# Tuning a minibinder against a BrnT family toxin

The surface this binder covers on a bacterial BrnT family toxin is built mostly from strands and their connecting loops. It offers hydrophobic side chains, an acidic loop and exposed backbone groups. Every structure here is a model, and every verdict on binding comes from computation rather than experiment.

Target sequence: MQIDGFDWDAGNLEKCSSHGVSLVEIESLFTRPHRITPDMKHSGDEERFLAIGHTDAGRPLFLVFTTRLNAGRLLVRPISARYMHVKEFRRYEW

Starting minibinder, 94 residues: MPFYVLFLITGKKADLKLLKTKPFKVDLSQFGVKKATNLRKRLLVGDDGSALLSAKFETDDKITASAGDSRQLKVEVDGKVMDARATLITDLVQ

Structure prediction before any mutation:
């Protein structure tokens, strides 16, 4: 997925760091091999997406994000991030 | 076969707002899709002559692009033609 940047503020910084995943690891997901799917269970005004991939260290990573539009730029707004166990990651069609 | 496209569209605010309520036309041949039915759309209009349109489609054609690929194309609604960056998103879970 080609993106123009990230939308970070105090709110999502706290939420995304709560499981020990760094911002660098989250941002690296979009420059490394990744898979994205819409979160069909979400009913809000903005679409949510699920993304999976690996950190540089090879750890499976799970990200929930939404998109923002700012001055014609497509921004990713991370909502929550966590590592996955290998068993959980294998359930996706990587 | 269902698939999703995220459109980053530029145009006049009044024309962009038509995407919420009226059928739109787009040529998806750059993704290998000759004919597609729009099943669902969600629109976010920015303040700066831009919009994000998330659309679910159904097609019998074979998609020839990879998930995350972007193409420049045109979107038409109610006779108004606008430029867009279209990003292909495919379902991660079968």
């Amino acid at each position: 997925m080609q993106i123009d940047g990230f939308d970070w503020d105090a709110g999502n910084l706290e939420k995304c760091s709560s499981h020990g995943v760094s911002l660098v690891e989250i941002e690296s997901l979009f420059t490394r091999p990744h898979r994205i799917t819409p979160d069909m269970k979400h009913s809000g005004d903005e679409e949510r997406f699920l993304a999976i991939g690996h950190t540089d260290a090879g750890r499976p990573l799970f990200l929930v994000f939404t998109t923002r539009l700012n001055a014609g730029r497509l921004l990713v707004r991370p909502i929550s991030a966590r590592y996955m166990h290998v068993k959980e990651f294998r359930r996706y069609e990587w | 076969m269902p698939f999703y496209v995220l459109f980053l569209i530029t145009g006049k605010k009044a024309d962009l707002k038509l995407l919420k309520t009226k059928p739109f036309k787009v040529d998806l041949s750059q993704f290998g899709v000759k004919k597609a039915t729009n099943l669902r759309k969600r629109l976010l209009v920015g303040d700066d002559g831009s919009a994000l349109l998330s659309a679910k489609f159904e097609t019998d054609d074979k998609i020839t692009a990879s998930a995350g690929d972007s193409r420049q194309l045109k979107v038409e609604v109610d006779g108004k033609v606008m430029d867009a960056r279209a990003t292909l998103i495919t379902d991660l879970v079968q």

Each round mutates the parent, meaning the best binder so far. Mutations carry forward only when the variant outranks that parent.

## Round 1: A51K and R85V

Bottom line on A51K with R85V: poorer predicted binding. In the parent, A51 on strand 3 grazes target L69, and R85 on strand 5 forms a salt bridge with target D4. Valine cannot keep that bridge, but the variant has no reliable placement, and neither mutation can be singled out.

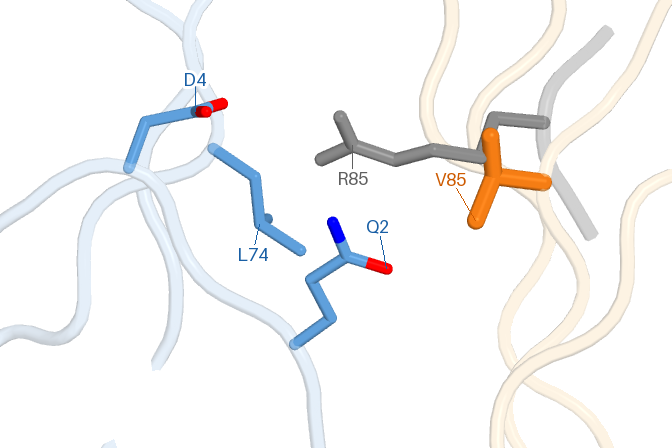
R85V near target Q2, D4 and L74, with the old side chain gray, the new one orange and target residues blue. Dashes in these pictures mark polar contacts in a single prediction; only those that persist from model to model count as bonds in the text.

## Round 2: L8N and A51I

If L8N and A51I are introduced, binding is expected to suffer. Binder L8, on strand 1, lightly brushes target D4, L69, G72 and L74. The pair adds polarity there and bulk at position 51, but the resulting complex is too uncertain to interpret.

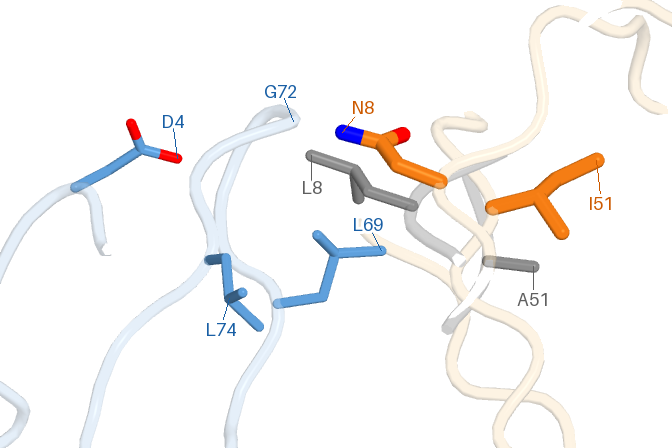
L8N and A51I near target D4, L69, G72 and L74.

## Round 3: L8S

Modeling suggests that L8S alone loosens binding relative to the parent. No dependable pose emerges, so leucine's hydrophobic bulk may matter more than its faint target contacts imply.

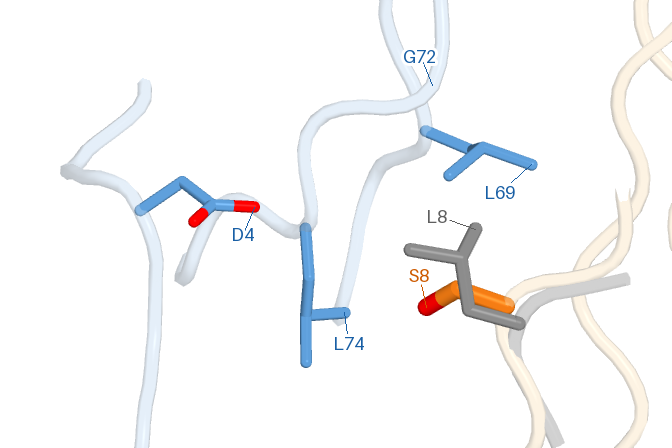
L8S near target D4, L69, G72 and L74.

## Round 4: L52Q

The bottom line on L52Q is weaker predicted binding. Binder L52, on strand 3, rests against target L69 and L74. A polar amide probably suits these leucines poorly, although the variant's own contacts are unresolved.

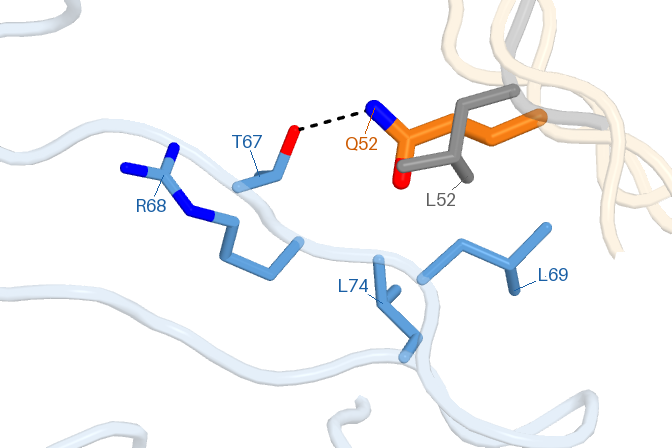
L52Q near target T67, R68, L69 and L74.

## Round 5: D91Y

If D91Y is introduced, the predicted verdict is essentially no change. The binder's loop aspartate hydrogen-bonds to target T37, which tyrosine only skims. That bond appears dispensable, but with no clear gain, D91 stays.

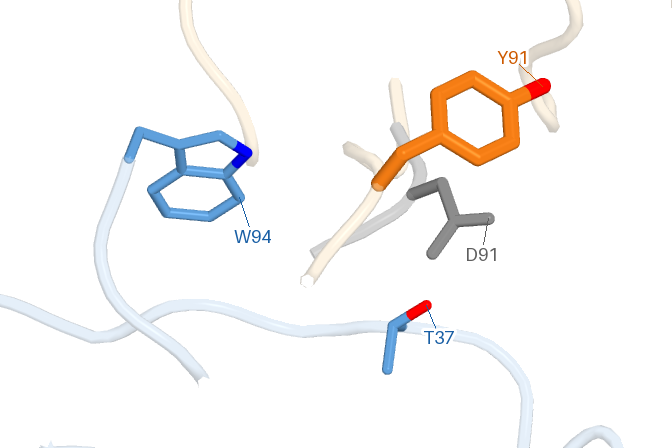
D91Y near target T37 and W94.

## Round 6: L44Q

The modeled complex suggests that L44Q greatly tightens binding. Leucine, on binder strand 2, hardly reaches target L69. Glutamine lies against it and hydrogen-bonds to the backbone of target T67 and L69.

An amide can both donate and accept hydrogen bonds, which plausibly makes it a good match for exposed strand backbone. Elsewhere, binder P2 gains contact with target M40, and binder Y4 with target E47 and F49, while a few other contacts drop away. L44Q carries forward.

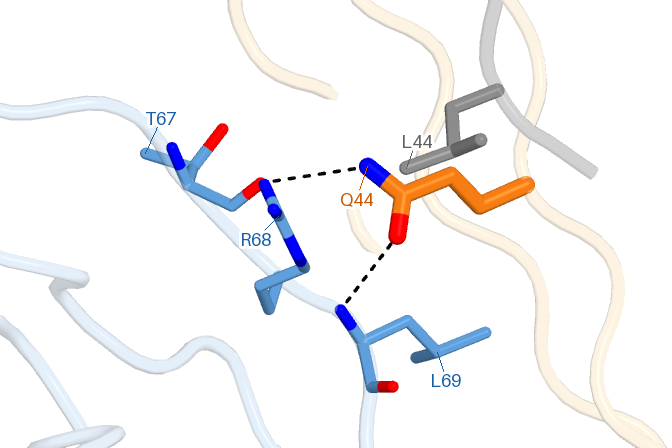
L44Q near target T67, R68 and L69.

## Round 7: R42N

Bottom line on R42N: predicted binding is about the same. On binder strand 2, either residue hydrogen-bonds to the backbone of target D45. Asparagine gives up packing against target E47, perhaps offset by a new bond from binder R40 to the backbone of target G44. R42 stays.

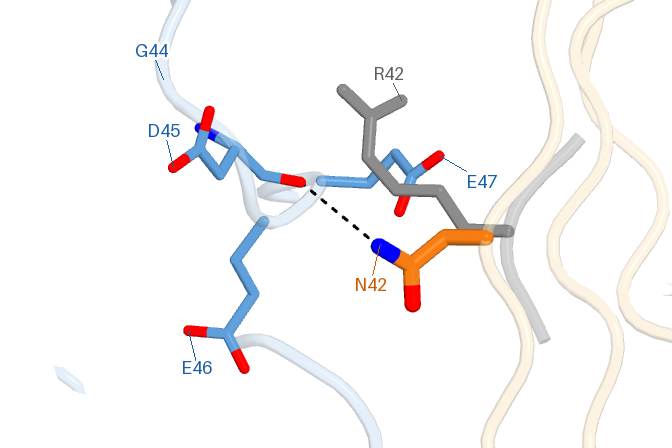
R42N near target G44, D45, E46 and E47.

## Round 8: S70T

With S70T introduced, the computed verdict is impaired binding. Threonine on binder strand 4 presses against target Q2, which serine only grazes. However, binder P2 and L8 lose their contacts with target M40 and G72, respectively, which may outweigh the local gain.

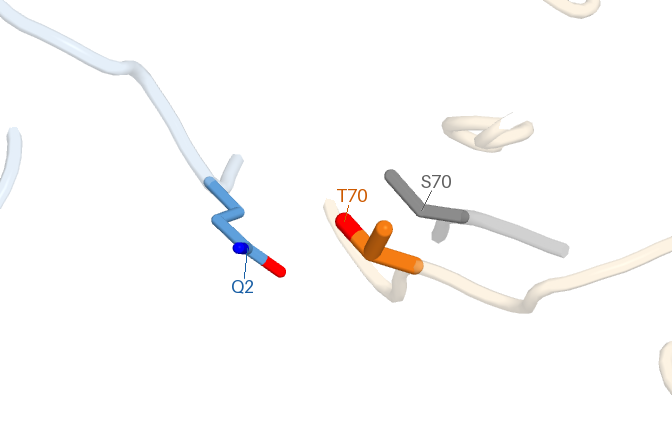
S70T near target Q2.

## Round 9: A36P

The model suggests that A36P loosens binding sharply. Neither residue at this binder loop position touches the target consistently, yet contacts vanish elsewhere, including binder S50's bond to the backbone of target G72. Proline's rigid ring may reshape the loop and shift the binding face.

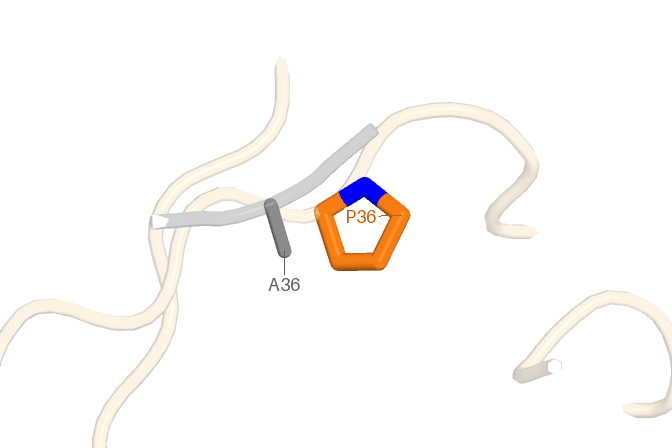
A36P, with no target residue close enough to draw.

## Round 10: L8N and G68F

For L8N with G68F, the bottom line is far poorer predicted binding. The parent's L8 now sits against target G72, while its G68, on strand 4, brushes target M1 and Q2. The variant cannot be placed with confidence; lost hydrophobic packing, crowding by phenylalanine or both could be responsible.

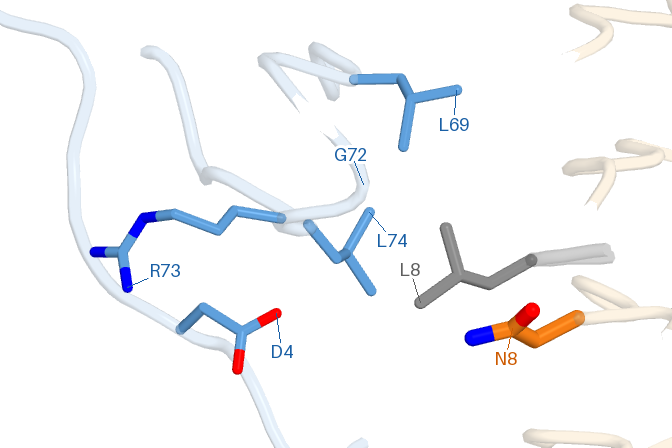
L8N near target D4, L69, G72, R73 and L74.

## Round 11: L8K and A51S

If L8K and A51S are introduced, binding is expected to fall steeply. Nonpolar binder residues beside target G72 and L69 become charged and polar, and the pose turns uncertain. Their effects cannot be separated, though the result fits a preference for leucine at position 8.

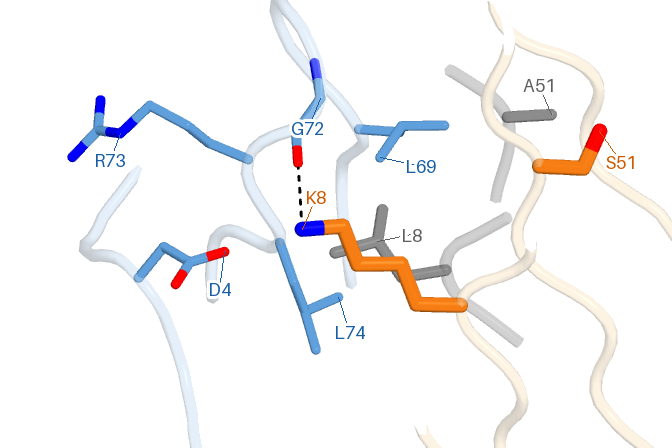
L8K and A51S near target D4, L69, G72, R73 and L74.

## Round 12: S54V

The modeled complex suggests that S54V weakens binding relative to the parent. Serine on binder strand 3 scarcely meets target E47, whereas valine nestles against target P38, E47 and F49. Meanwhile binder Y4 loses its hold on E47 and F49, and binder P2 leaves target M40. Valine may be displacing useful packing.

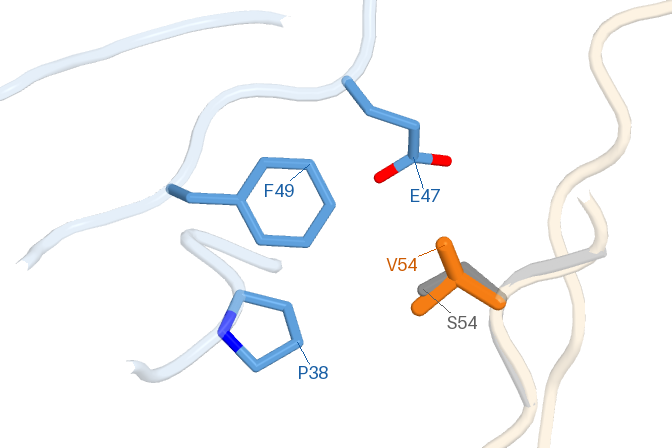
S54V near target P38, E47 and F49, with the old binder laid onto the new pose.

## Round 13: S50K

Bottom line on S50K: much poorer predicted binding. Serine on binder strand 3 hydrogen-bonds to the backbone of target G72. Lysine lies against target L69 and G72 without that bond, and binder P2 and Y4 lose contacts too. A short hydroxyl side chain seems to fit this target loop better.

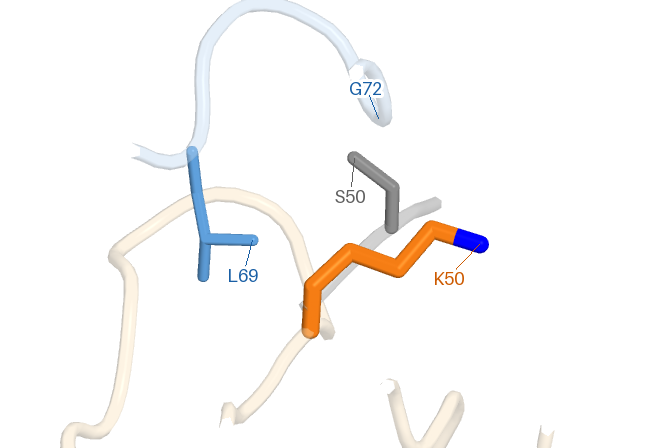
S50K near target L69 and G72.

## Round 14: I89V and Q94F

Introduce I89V with Q94F, and the predicted verdict is severe impairment. Binder I89, on strand 5, contacts target M1, I36, T37, P38 and F49, while the smaller valine keeps only I36. At the binder's tail, phenylalanine reaches target T37, L50 and Y92, where glutamine has no lasting partner. The loss at position 89 is a plausible cause, but it is not tested alone.

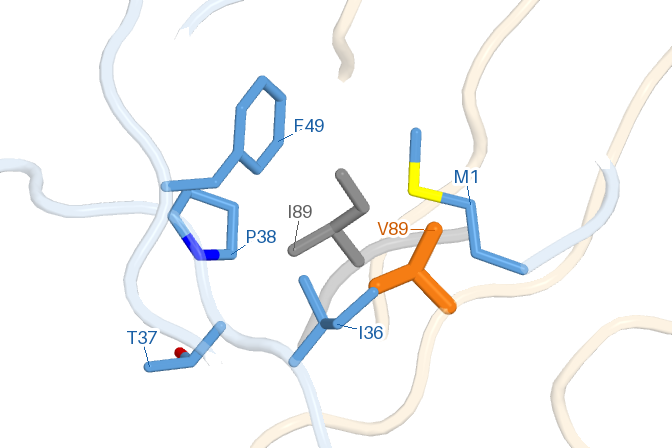
I89V near target M1, I36, T37, P38 and F49.

## Round 15: A51Y

Modeling suggests that A51Y greatly loosens binding. Like alanine, tyrosine only grazes target L69, but binder Q44 and S50 lose their bonds to the backbone of target L69 and G72. The large ring may disturb its neighbors' alignment.

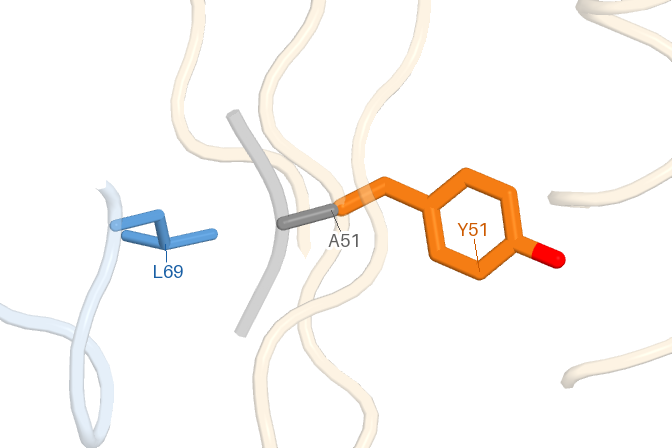
A51Y near target L69.

## Round 16: L52V

The bottom line on L52V is far weaker predicted binding. Binder L52 spans target T67, R68, L69 and L74, and valine retains only L69. Together with L52Q, this suggests that the position needs both reach and hydrophobicity.

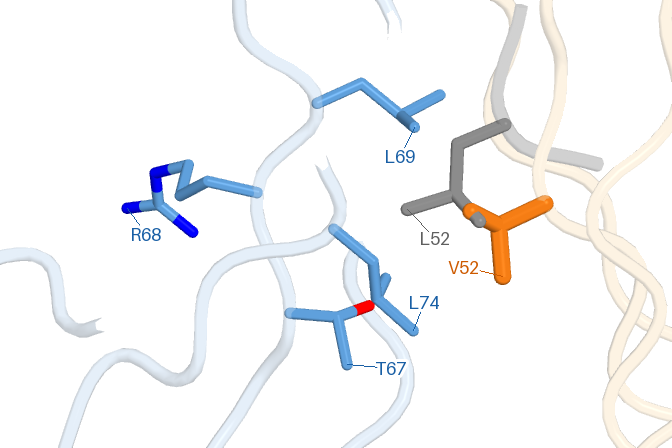
L52V near target T67, R68, L69 and L74.

## Round 17: L6I

If L6I is introduced, binding is expected to improve. Both isomers, on binder strand 1, lean on target F49, so that contact does not explain the gain. Isoleucine's preference for strands may help position the sheet: binder Q44 now touches target R68, and binder S54 hydrogen-bonds to target E47. L6I joins L44Q in the parent.

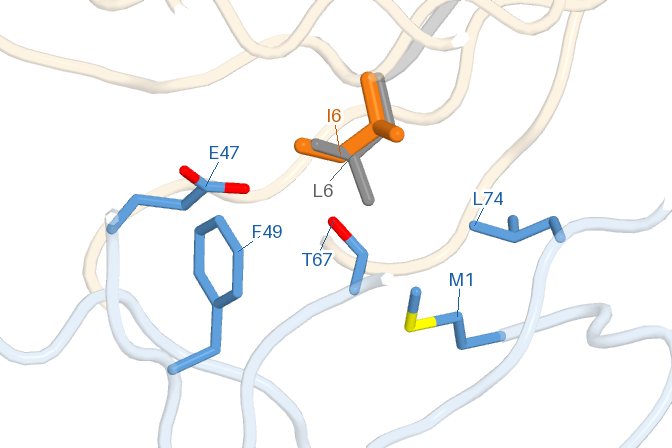
L6I near target M1, E47, F49, T67 and L74.

## Round 18: S54V and R85N

The modeled complex suggests that S54V with R85N tightens binding. Binder position 54 gives up its hydrogen bond to target E47, keeps packing against it and adds target F49. Binder position 85 loses its salt bridge with target D4 and finds no steady replacement.

S54V alone ranks below its parent in round 12, so the difference could reflect R85N, the presence of I6 or both. The two mutations are kept together.

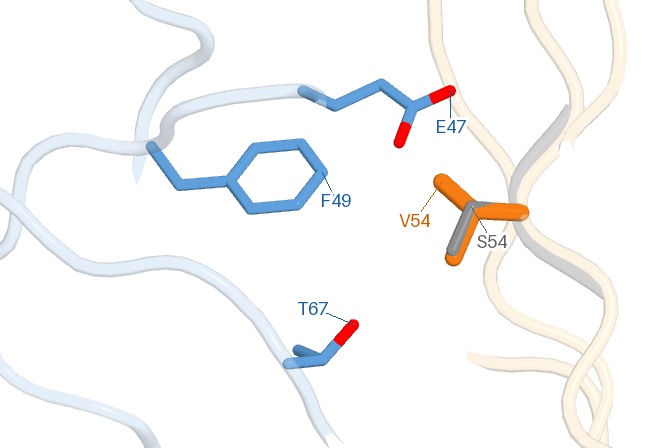
S54V near target E47, F49 and T67.

## The resulting design: L6I, L44Q, S54V and R85N

The best design overall carries these four mutations. Its interface is modeled with confidence, and its predicted binding is far better than that of the start.

Final sequence: MPFYVIFLITGKKADLKLLKTKPFKVDLSQFGVKKATNLRKRLQVGDDGSALLVAKFETDDKITASAGDSRQLKVEVDGKVMDANATLITDLVQ

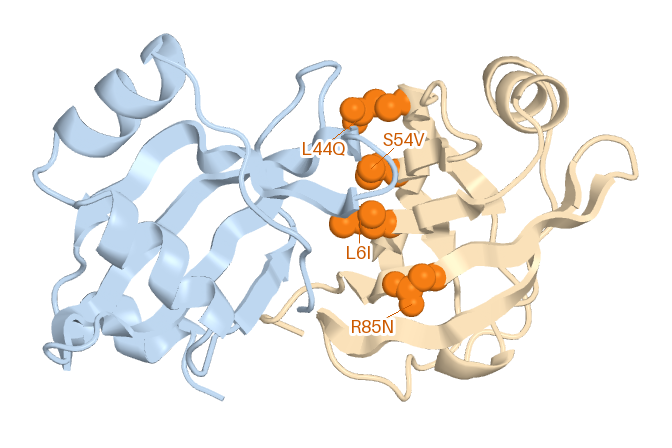
The final complex, with the target pale blue, the binder pale orange and side chains that differ from the start as orange spheres.

## What this target wants

The predictions favor hydrophobic cover over two target patches. Binder Y4, I6, V54 and I89 gather around target F49, with binder P2 on target M40 and binder L92 along target R35 to T37. On the other patch, binder position 52 favors a full-length leucine against target L69 and L74.

They also favor neutral polar side chains that bond to target backbone: glutamine at binder position 44 for T67 and L69, and serine at 50 for G72. Charge appears less decisive. Binder R42 pairs with target E46 and E47 in the final model, yet replacing it or binder D91 changes little in earlier parents, and the best design does without R85.

On the binder, the predictions argue against polar replacements for L8, a shorter or polar residue at 52, bulk at 50 or 51, proline at 36 and threonine at 70. More tentatively, they favor keeping isoleucine at 89. New contacts look most useful when the existing packing and backbone hydrogen bonds largely survive.